# Designing a minibinder for an IS200-like transposase domain

The target is a transposase IS200-like domain-containing protein from Lentisphaerota. Its site is a largely helical surface, rich in aromatic side chains, with contributions from strands and loops.

Target sequence: MPDWPHSPVHRLSERGAYMVTSGTYHRELLLNSHRKLTFFQDCLFDISKEFGWNLQAWAVMGNHFHFIASSPENPGNLRTFISKLHTLTSKKFNEMDNSQGRRVWYQYYDSHITYPQSYFARLKYVHNNPAHHGIVPVSEEYDWCSAAWFKRTSDKSFAGTVESFKTDNLNVYDDF

The 79-residue binder meets it with two helices and a loop.

Starting binder: QQQLSLEMAKDMLKAMIRFVENALKKMKEEEHSHSHHGHGHGHSADFFFFSDDPEENKKELKWLLKMLKEQLEKVEKQQ

Backbone model:
Amino acid sequence: MPDWPHSPVHRLSERGAYMVTSGTYHRELLLNSHRKLTFFQDCLFDISKEFGWNLQAWAVMGNHFHFIASSPENPGNLRTFISKLHTLTSKKFNEMDNSQGRRVWYQYYDSHITYPQSYFARLKYVHNNPAHHGIVPVSEEYDWCSAAWFKRTSDKSFAGTVESFKTDNLNVYDDF
Amino acid sequence: QQQLSLEMAKDMLKAMIRFVENALKKMKEEEHSHSHHGHGHGHSADFFFFSDDPEENKKELKWLLKMLKEQLEKVEKQQ
């Protein structure tokens, strides 16, 4: 197995912003159609709202996703949020592929974001993820990432400030 | 979906503002606590991209805070 360690203890005692990463079992490219990617993204929007998480950035790839969201008052419901997201999307993808009983998702990782430099660096990282993986030449061309939305809702000065943050030392698992 | 997109943009900007305000508050608390910070500040929660000078970092955080509040104001006026 790669350097993705044993599941960490998810000790979510502080209200704040979190980055979440999760991948498919064995990194299989199971989200391999526009319908699957759209279904996942719609579930992410709906379930994050259901659990009171304010979604701020996302990238949904063929075998993994990243998102940034600010927590509700009780961030401890993240486990239930992710469990529901995994369950509903697994069920749908397995129906579409006629693969009932297949394990779709492996585990997830969360990182409490406590510092503004880390927040902006992670925002940039999420928005660059489709281009980083070579799916598109620029991430704004990828419909399952918030990069296009961010460009539309931010002026040039703010977008330029975000682009100035370095991502080299972020502790984000992205071996996909 | 445009109304939801504008609400998400407001929430993101408010969270960013909160982070910068908390960072400024933390810097003020450290000035008054007589804490000894003999450790390196290369990364983790204490890392600043702007400089090793606390006064320069404070000025840059205040500038960033002003910019974020102006951006939030622009988004709020689009409704």
């Amino acid at each position: 197995m790669p350097d993705w360690p044993h599941s960490p203890v998810h000790r979510l005692s502080e209200r704040g912003a979190y980055m979440v990463t999760s991948g498919t079992y064995h990194r299989e490219l199971l989200l391999n159609s526009h319908r699957k990617l759209t279904f996942f993204q719609d579930c992410l929007f709906d379930i994050s709202k259901e659990f009171g998480w304010n979604l701020q950035a996302w990238a949904v790839m063929g075998n993994h996703f990243h998102f940034i969201a600010s927590s509700p008052e009780n961030p401890g419901n993240l486990r239930t949020f992710i469990s529901k997201l995994h369950t509903l999307t697994s069920k749908k993808f397995n129906e579409m592929d006629n693969s009932q009983g297949r394990r779709v998702w492996y585990q997830y990782y969360d990182s409490h974001i406590t510092y503004p430099q880390s927040y902006f660096a992670r925002l940039k990282y999420v928005h660059n993820n489709p281009a980083h993986h070579g799916i598109v030449p620029v991430s704004e061309e990828y419909d399952w990432c918030s990069a296009a939305w961010f460009k539309r809702t931010s002026d040039k000065s703010f977008a330029g400030t975000v682009e100035s943050f370095k991502t080299d030392n972020l502790n984000v698992y992205d071996d996909f | 979906q445009q109304q939801l997109s504008l609400e998400m943009a407001k929430d993101m900007l408010k969270a960013m503002i909160r982070f910068v305000e908390n960072a400024l508050k933390k810097m003020k608390e450290e000035e008054h606590s007589h804490s000894h910070h003999g450790h390196g500040h290369g990364h983790s929660a204490d890392f600043f991209f702007f400089s090793d000078d606390p006064e320069e970092n404070k000025k840059e955080l205040k500038w960033l805070l002003k910019m974020l509040k102006e951006q939030l104001e622009k988004v709020e006026k689009q409704q």

All structures and binding effects here are computed, not measured. Each design modifies the incumbent, the best binder so far, and substitution positions always refer to the binder.

## Design 1

Problem: Is S to W at position 5, with F to L at position 47, neutral for binding?

Solution: Yes, it is predicted to be about neutral. In helix 1, binder S5 hydrogen-bonds to target W149, while loop residue F47 grazes target Q117. The variant cannot be placed reliably, so its contacts are unknown. The start remains the incumbent.

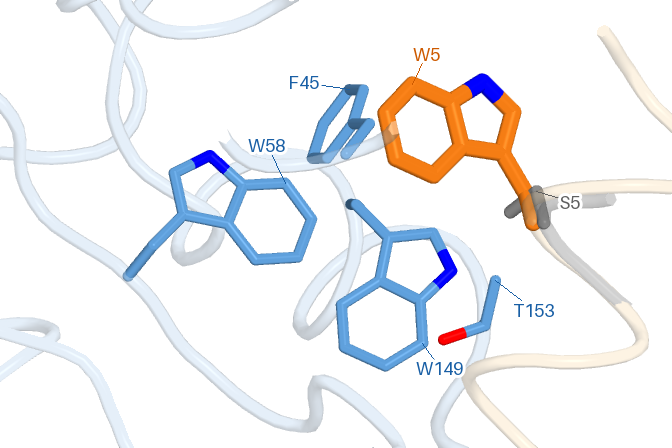
S to W at position 5 near target W58, W149 and T153, with the old side chain gray, the new orange and target residues blue. Dashes in these pictures mark polar contacts in a single prediction; the text counts only contacts that most of the models share.

## Design 2

Problem: Which word describes the binding consequence of M to L at position 12 plus V to G at position 20?

Solution: Decline, as predicted. In helix 1, binder M12 nestles among target Q56, L123, W149 and F150, and V20 meets target P116. The new pose is uncertain. Branched leucine may fit poorly, or glycine may sacrifice packing and helix stability.

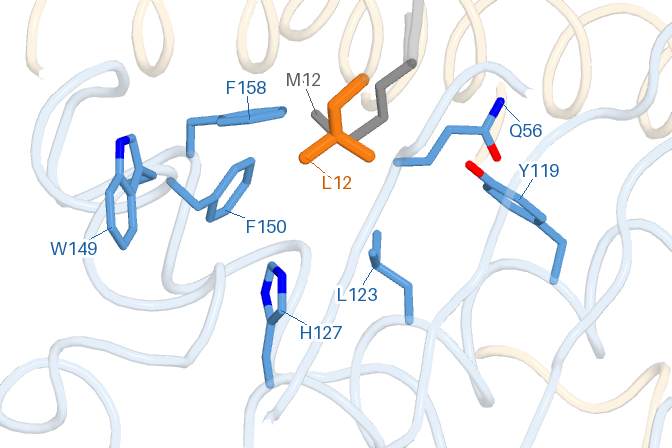
M to L at position 12, with target Q56, L123, W149 and F150.

## Design 3

Problem: Where does F to W at position 19 belong: stronger binder, weaker binder or no change?

Solution: Weaker binder, in the model. Binder F19, in helix 1, lies against target A17, I113, P116 and Y119. The larger indole may crowd this patch, though no dependable pose confirms that.

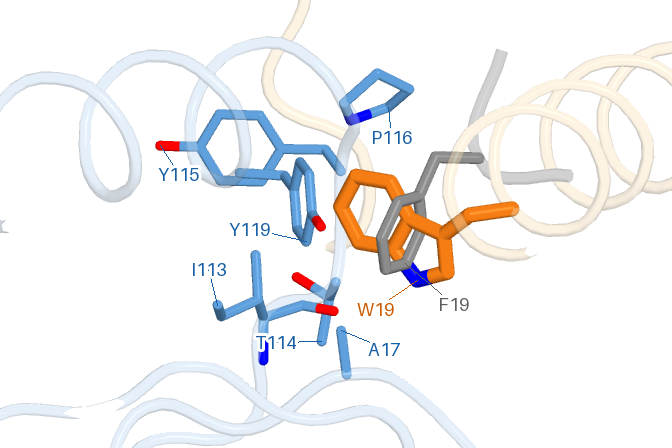
F to W at position 19, with target A17, I113, P116 and Y119.

## Design 4

Problem: Judge A to V at position 45 with F to Y at position 47: does binding drop?

Solution: No, predicted binding holds steady. Of these loop residues, only F47 brushes the target, at Q117, and neither replacement makes lasting contact. Neither is kept.

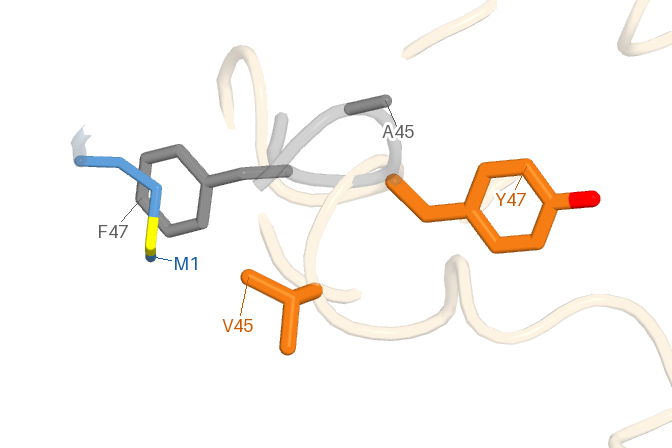
A to V at position 45 and F to Y at position 47, with the binders superimposed and target M1 drawn.

## Design 5

Problem: With F to Y at position 19 and L to F at position 64, would the complex be more or less stable?

Solution: Less stable, by prediction. Tyrosine adds a hydroxyl at binder F19's nonpolar contact, and phenylalanine adds bulk where L64, in helix 2, meets target F120. Either could interfere, and the variant's placement is unresolved.

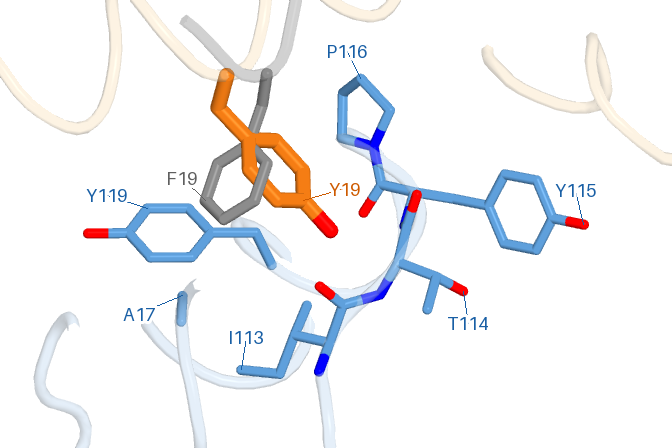
F to Y at position 19, with target A17, I113, P116 and Y119.

## Design 6

Problem: Does F to M at position 50 cost affinity?

Solution: No, it brings a large predicted gain. In the binder's loop, F50 only skims target Q117, whereas M50 rests against target Y115. Binder D46 gains hydrogen bonds to target T114 and S118, although M12 loses target L123. Flexible methionine may let the loop settle closer. This becomes the incumbent.

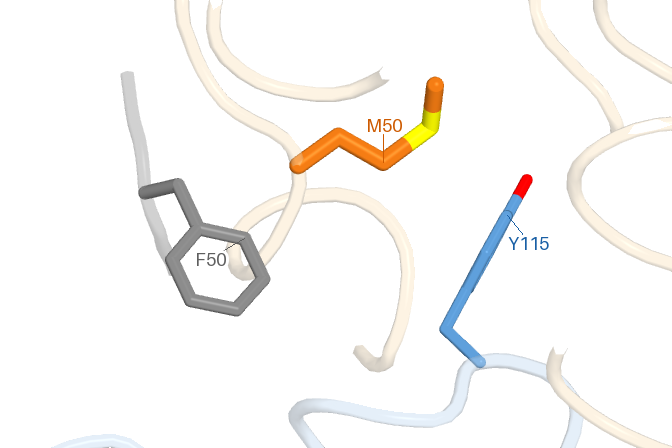
F to M at position 50 beside target Y115, with the binders superimposed.

## Design 7

Problem: Is R to T at position 18, with F to W at position 48, neutral for binding?

Solution: No, it is predicted to be highly detrimental. Binder R18, in helix 1, sits near the similarly charged target R15, and loop residue F48 contacts target N169. Removing repulsion should help, so threonine's low helix propensity or tryptophan's bulk may be responsible. No trustworthy pose settles the matter.

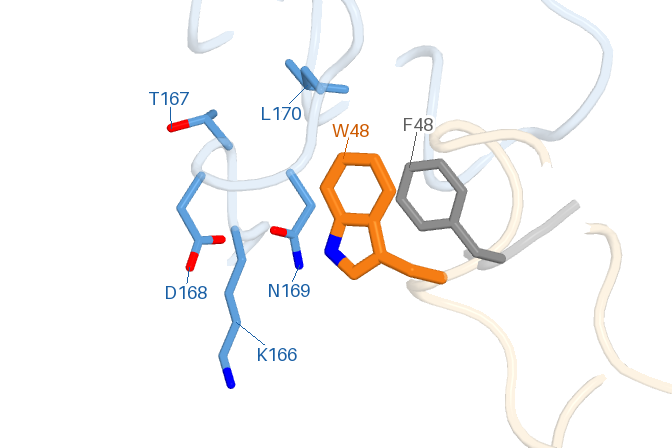
F to W at position 48, with target K166 through L170.

## Design 8

Problem: What is the binding consequence of M to A at position 16?

Solution: None, to a computed approximation. Alanine in helix 1 still touches target Y119 and F120. The pose shifts: binder M12 gains target L123, F158 and a backbone hydrogen bond to Y119, while binder S5 loses its backbone bond to target W149 and A9 leaves target T153. These changes may offset each other. The incumbent keeps M16.

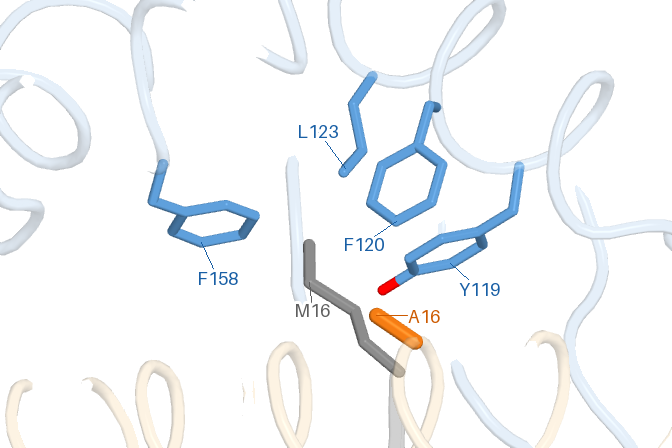
M to A at position 16, with target Y119, F120, L123 and F158.

## Design 9

Problem: Does F to I at position 48 plus M to F at position 67 give a stronger binder, a weaker binder or no change?

Solution: A far weaker binder, as modelled. The incumbent's F48 contacts target N169, and its M67, in helix 2, contacts target S157. A rigid ring may not fit where methionine does, but the pose is unreliable and neither substitution is isolated.

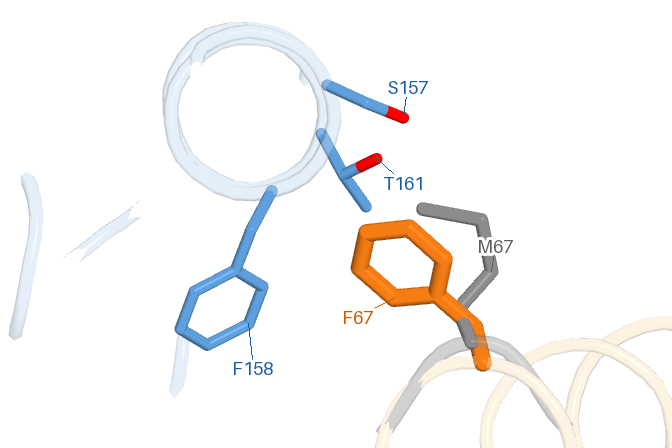
M to F at position 67, with target S157, F158 and T161.

## Design 10

Problem: Judge A to P at position 9 with E to H at position 60: does binding drop?

Solution: Yes, predicted binding drops sharply. Binder A9 sits against target T153, while E60, in helix 2, grazes target Q117 and F165. Proline lacks a backbone hydrogen-bond donor and plausibly disrupts helix 1, though histidine may contribute. The variant has no clear placement.

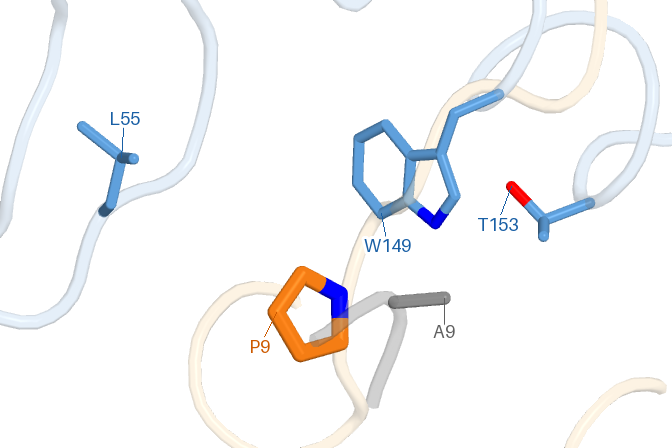
A to P at position 9, overlaid on the earlier pose, with target L55, W149 and T153.

## Design 11

Problem: With S to D at position 5 and L to T at position 68, would the complex be more or less stable?

Solution: More stable, the model predicts. Binder D5 keeps the backbone hydrogen bond to target W149, leans against that residue and forms a salt bridge with target R152. In helix 2, the smaller T68 retains target F158 but gives up F120. Binder L64 also gains target F165. Charge pairing is a plausible cause, but the substitutions share the credit. Both enter the incumbent.

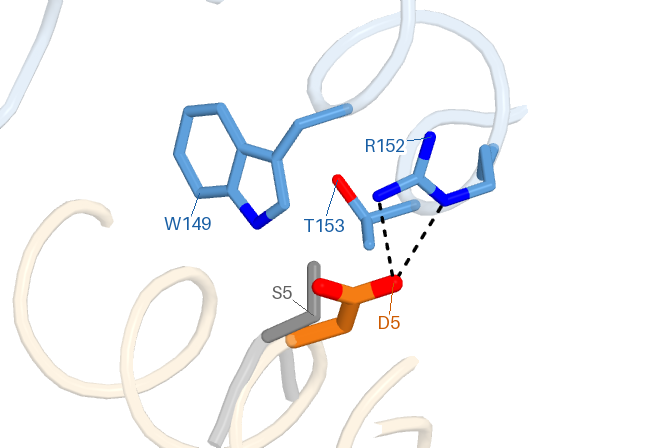
S to D at position 5, with target W149, R152 and T153.

## Design 12

Problem: Does the binder lose affinity with A to F at position 15 and S to D at position 44?

Solution: No, it gains predicted affinity. In helix 1, A15 scarcely reaches target Q56 and S70, whereas F15 covers target G16, A17, S70 and Y119. Loop position 44 hydrogen-bonds to target T114 before and after. The ring probably fills unused space, though its effect is not isolated. Both substitutions carry forward.

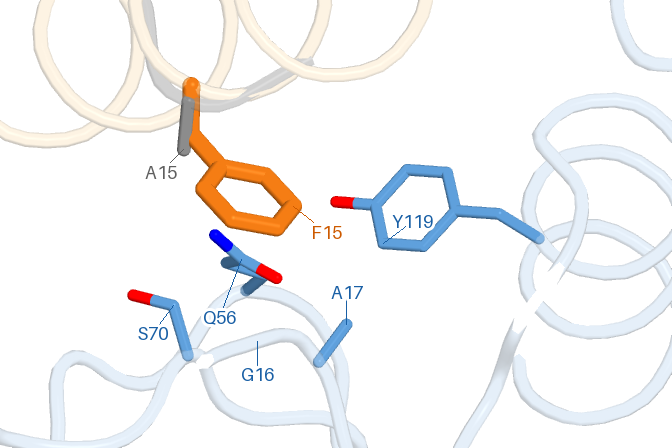
A to F at position 15, with target G16, A17, Q56, S70 and Y119.

## Design 13

Problem: Is V to I at position 20, with A to P at position 45, neutral for binding?

Solution: Yes, roughly neutral in the model. Binder I20 keeps target P116 and adds F120, while P45 firms up a marginal contact with target N171. The extra packing brings no clear benefit, and the incumbent stays.

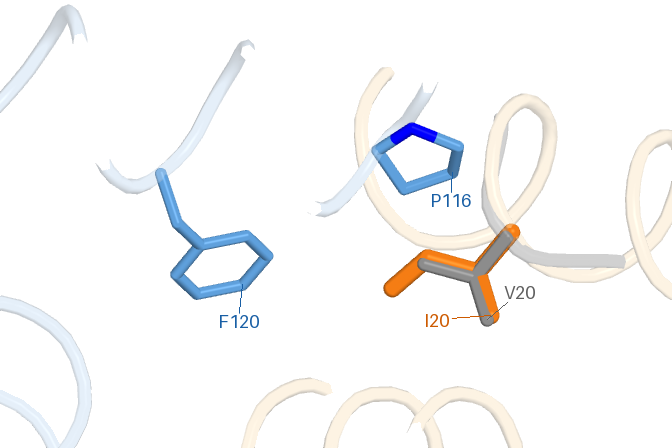
V to I at position 20, with target P116 and F120.

## Design 14

Problem: Which word describes the binding consequence of A to P at position 45 plus F to I at position 48?

Solution: None, or nearly so, by prediction. Binder P45 meets target N171, and I48 reaches target N169, which F48 no longer steadily touches. Neither is kept. This tolerance points toward position 67 as the trouble in design 9, although the incumbent has since changed.

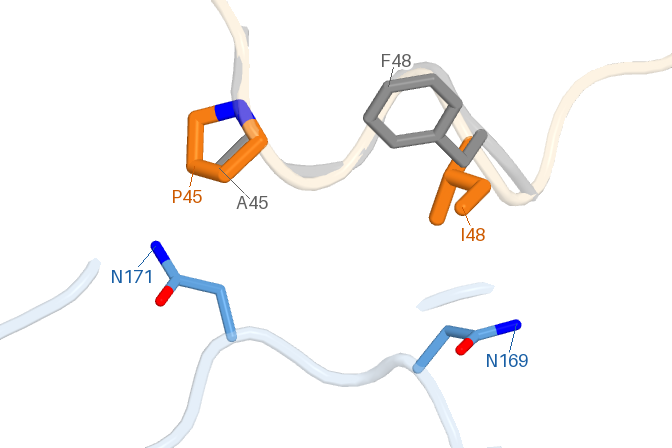
A to P at position 45 and F to I at position 48, with target N169 and N171.

## Design 15

Problem: Which bin fits D to E at position 5 with H to S at position 37: stronger binder, weaker binder or no change?

Solution: No appreciable change is predicted. Binder E5 preserves the contacts with target W149 and R152, suggesting that either acid serves. Loop position 37 has no persistent target contact either way. The incumbent stands.

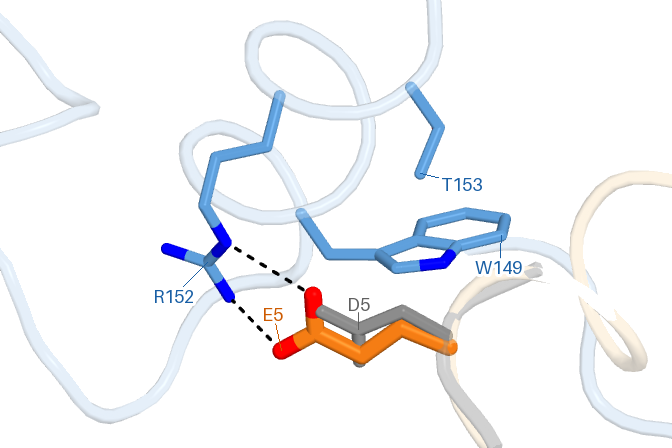
D to E at position 5, with target W149, R152 and T153.

## Design 16

Problem: Judge A to P at position 45 alone: does binding drop?

Solution: No, computed binding holds steady. Proline rests on target N171, which alanine only brushes. The loop appears to accommodate its rigidity without benefiting, and it is not adopted.

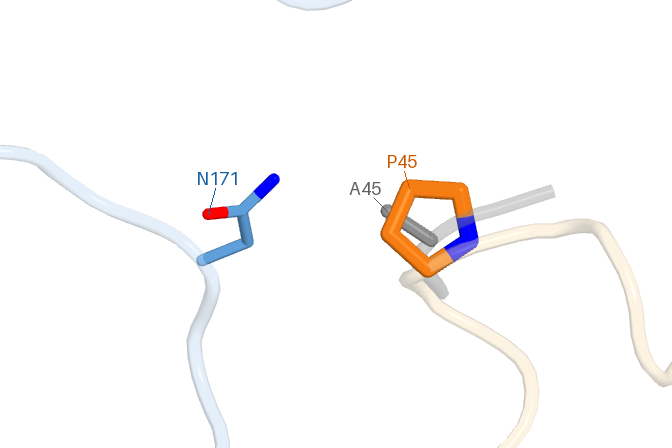
A to P at position 45, with target N171.

## What the target wants

Design 12 is the best overall and is predicted to bind far better than the start. It carries the new residues D5, F15, D44, M50 and T68.

Final binder: QQQLDLEMAKDMLKFMIRFVENALKKMKEEEHSHSHHGHGHGHDADFFFMSDDPEENKKELKWLLKMTKEQLEKVEKQQ

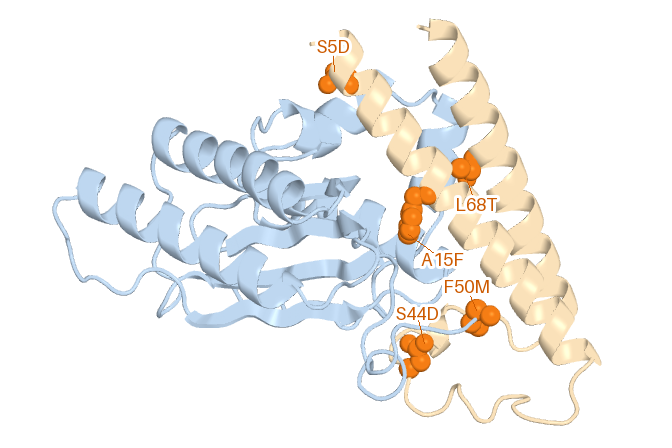
The final complex, with the target pale blue, the binder pale orange and side chains that differ from the start as orange spheres.

The predictions favor a nonpolar face on helix 1: methionine at 12 against target W149 and F150, and phenylalanines at 15 and 19 around target Y119. They also favor an acid at 5 beside target R152. In the loop, methionine at 50 against target Y115 gives the clearest single gain, while aspartates at 44 and 46 supply polar contacts. On helix 2, L64, M67 and T68 provide packing, with Q71 and K74 adding hydrogen bonds and a salt bridge. Support for the choices at 5, 12, 15, 44, 64, 67 and 68 comes only from paired substitutions.

Positions 16, 45 and 47 tolerate the changes tried. The predictions argue against enlarging F19 and, less certainly, against leucine at 12, aromatic rings at 64 or 67, threonine at 18 combined with tryptophan at 48, and proline or glycine within helix 1.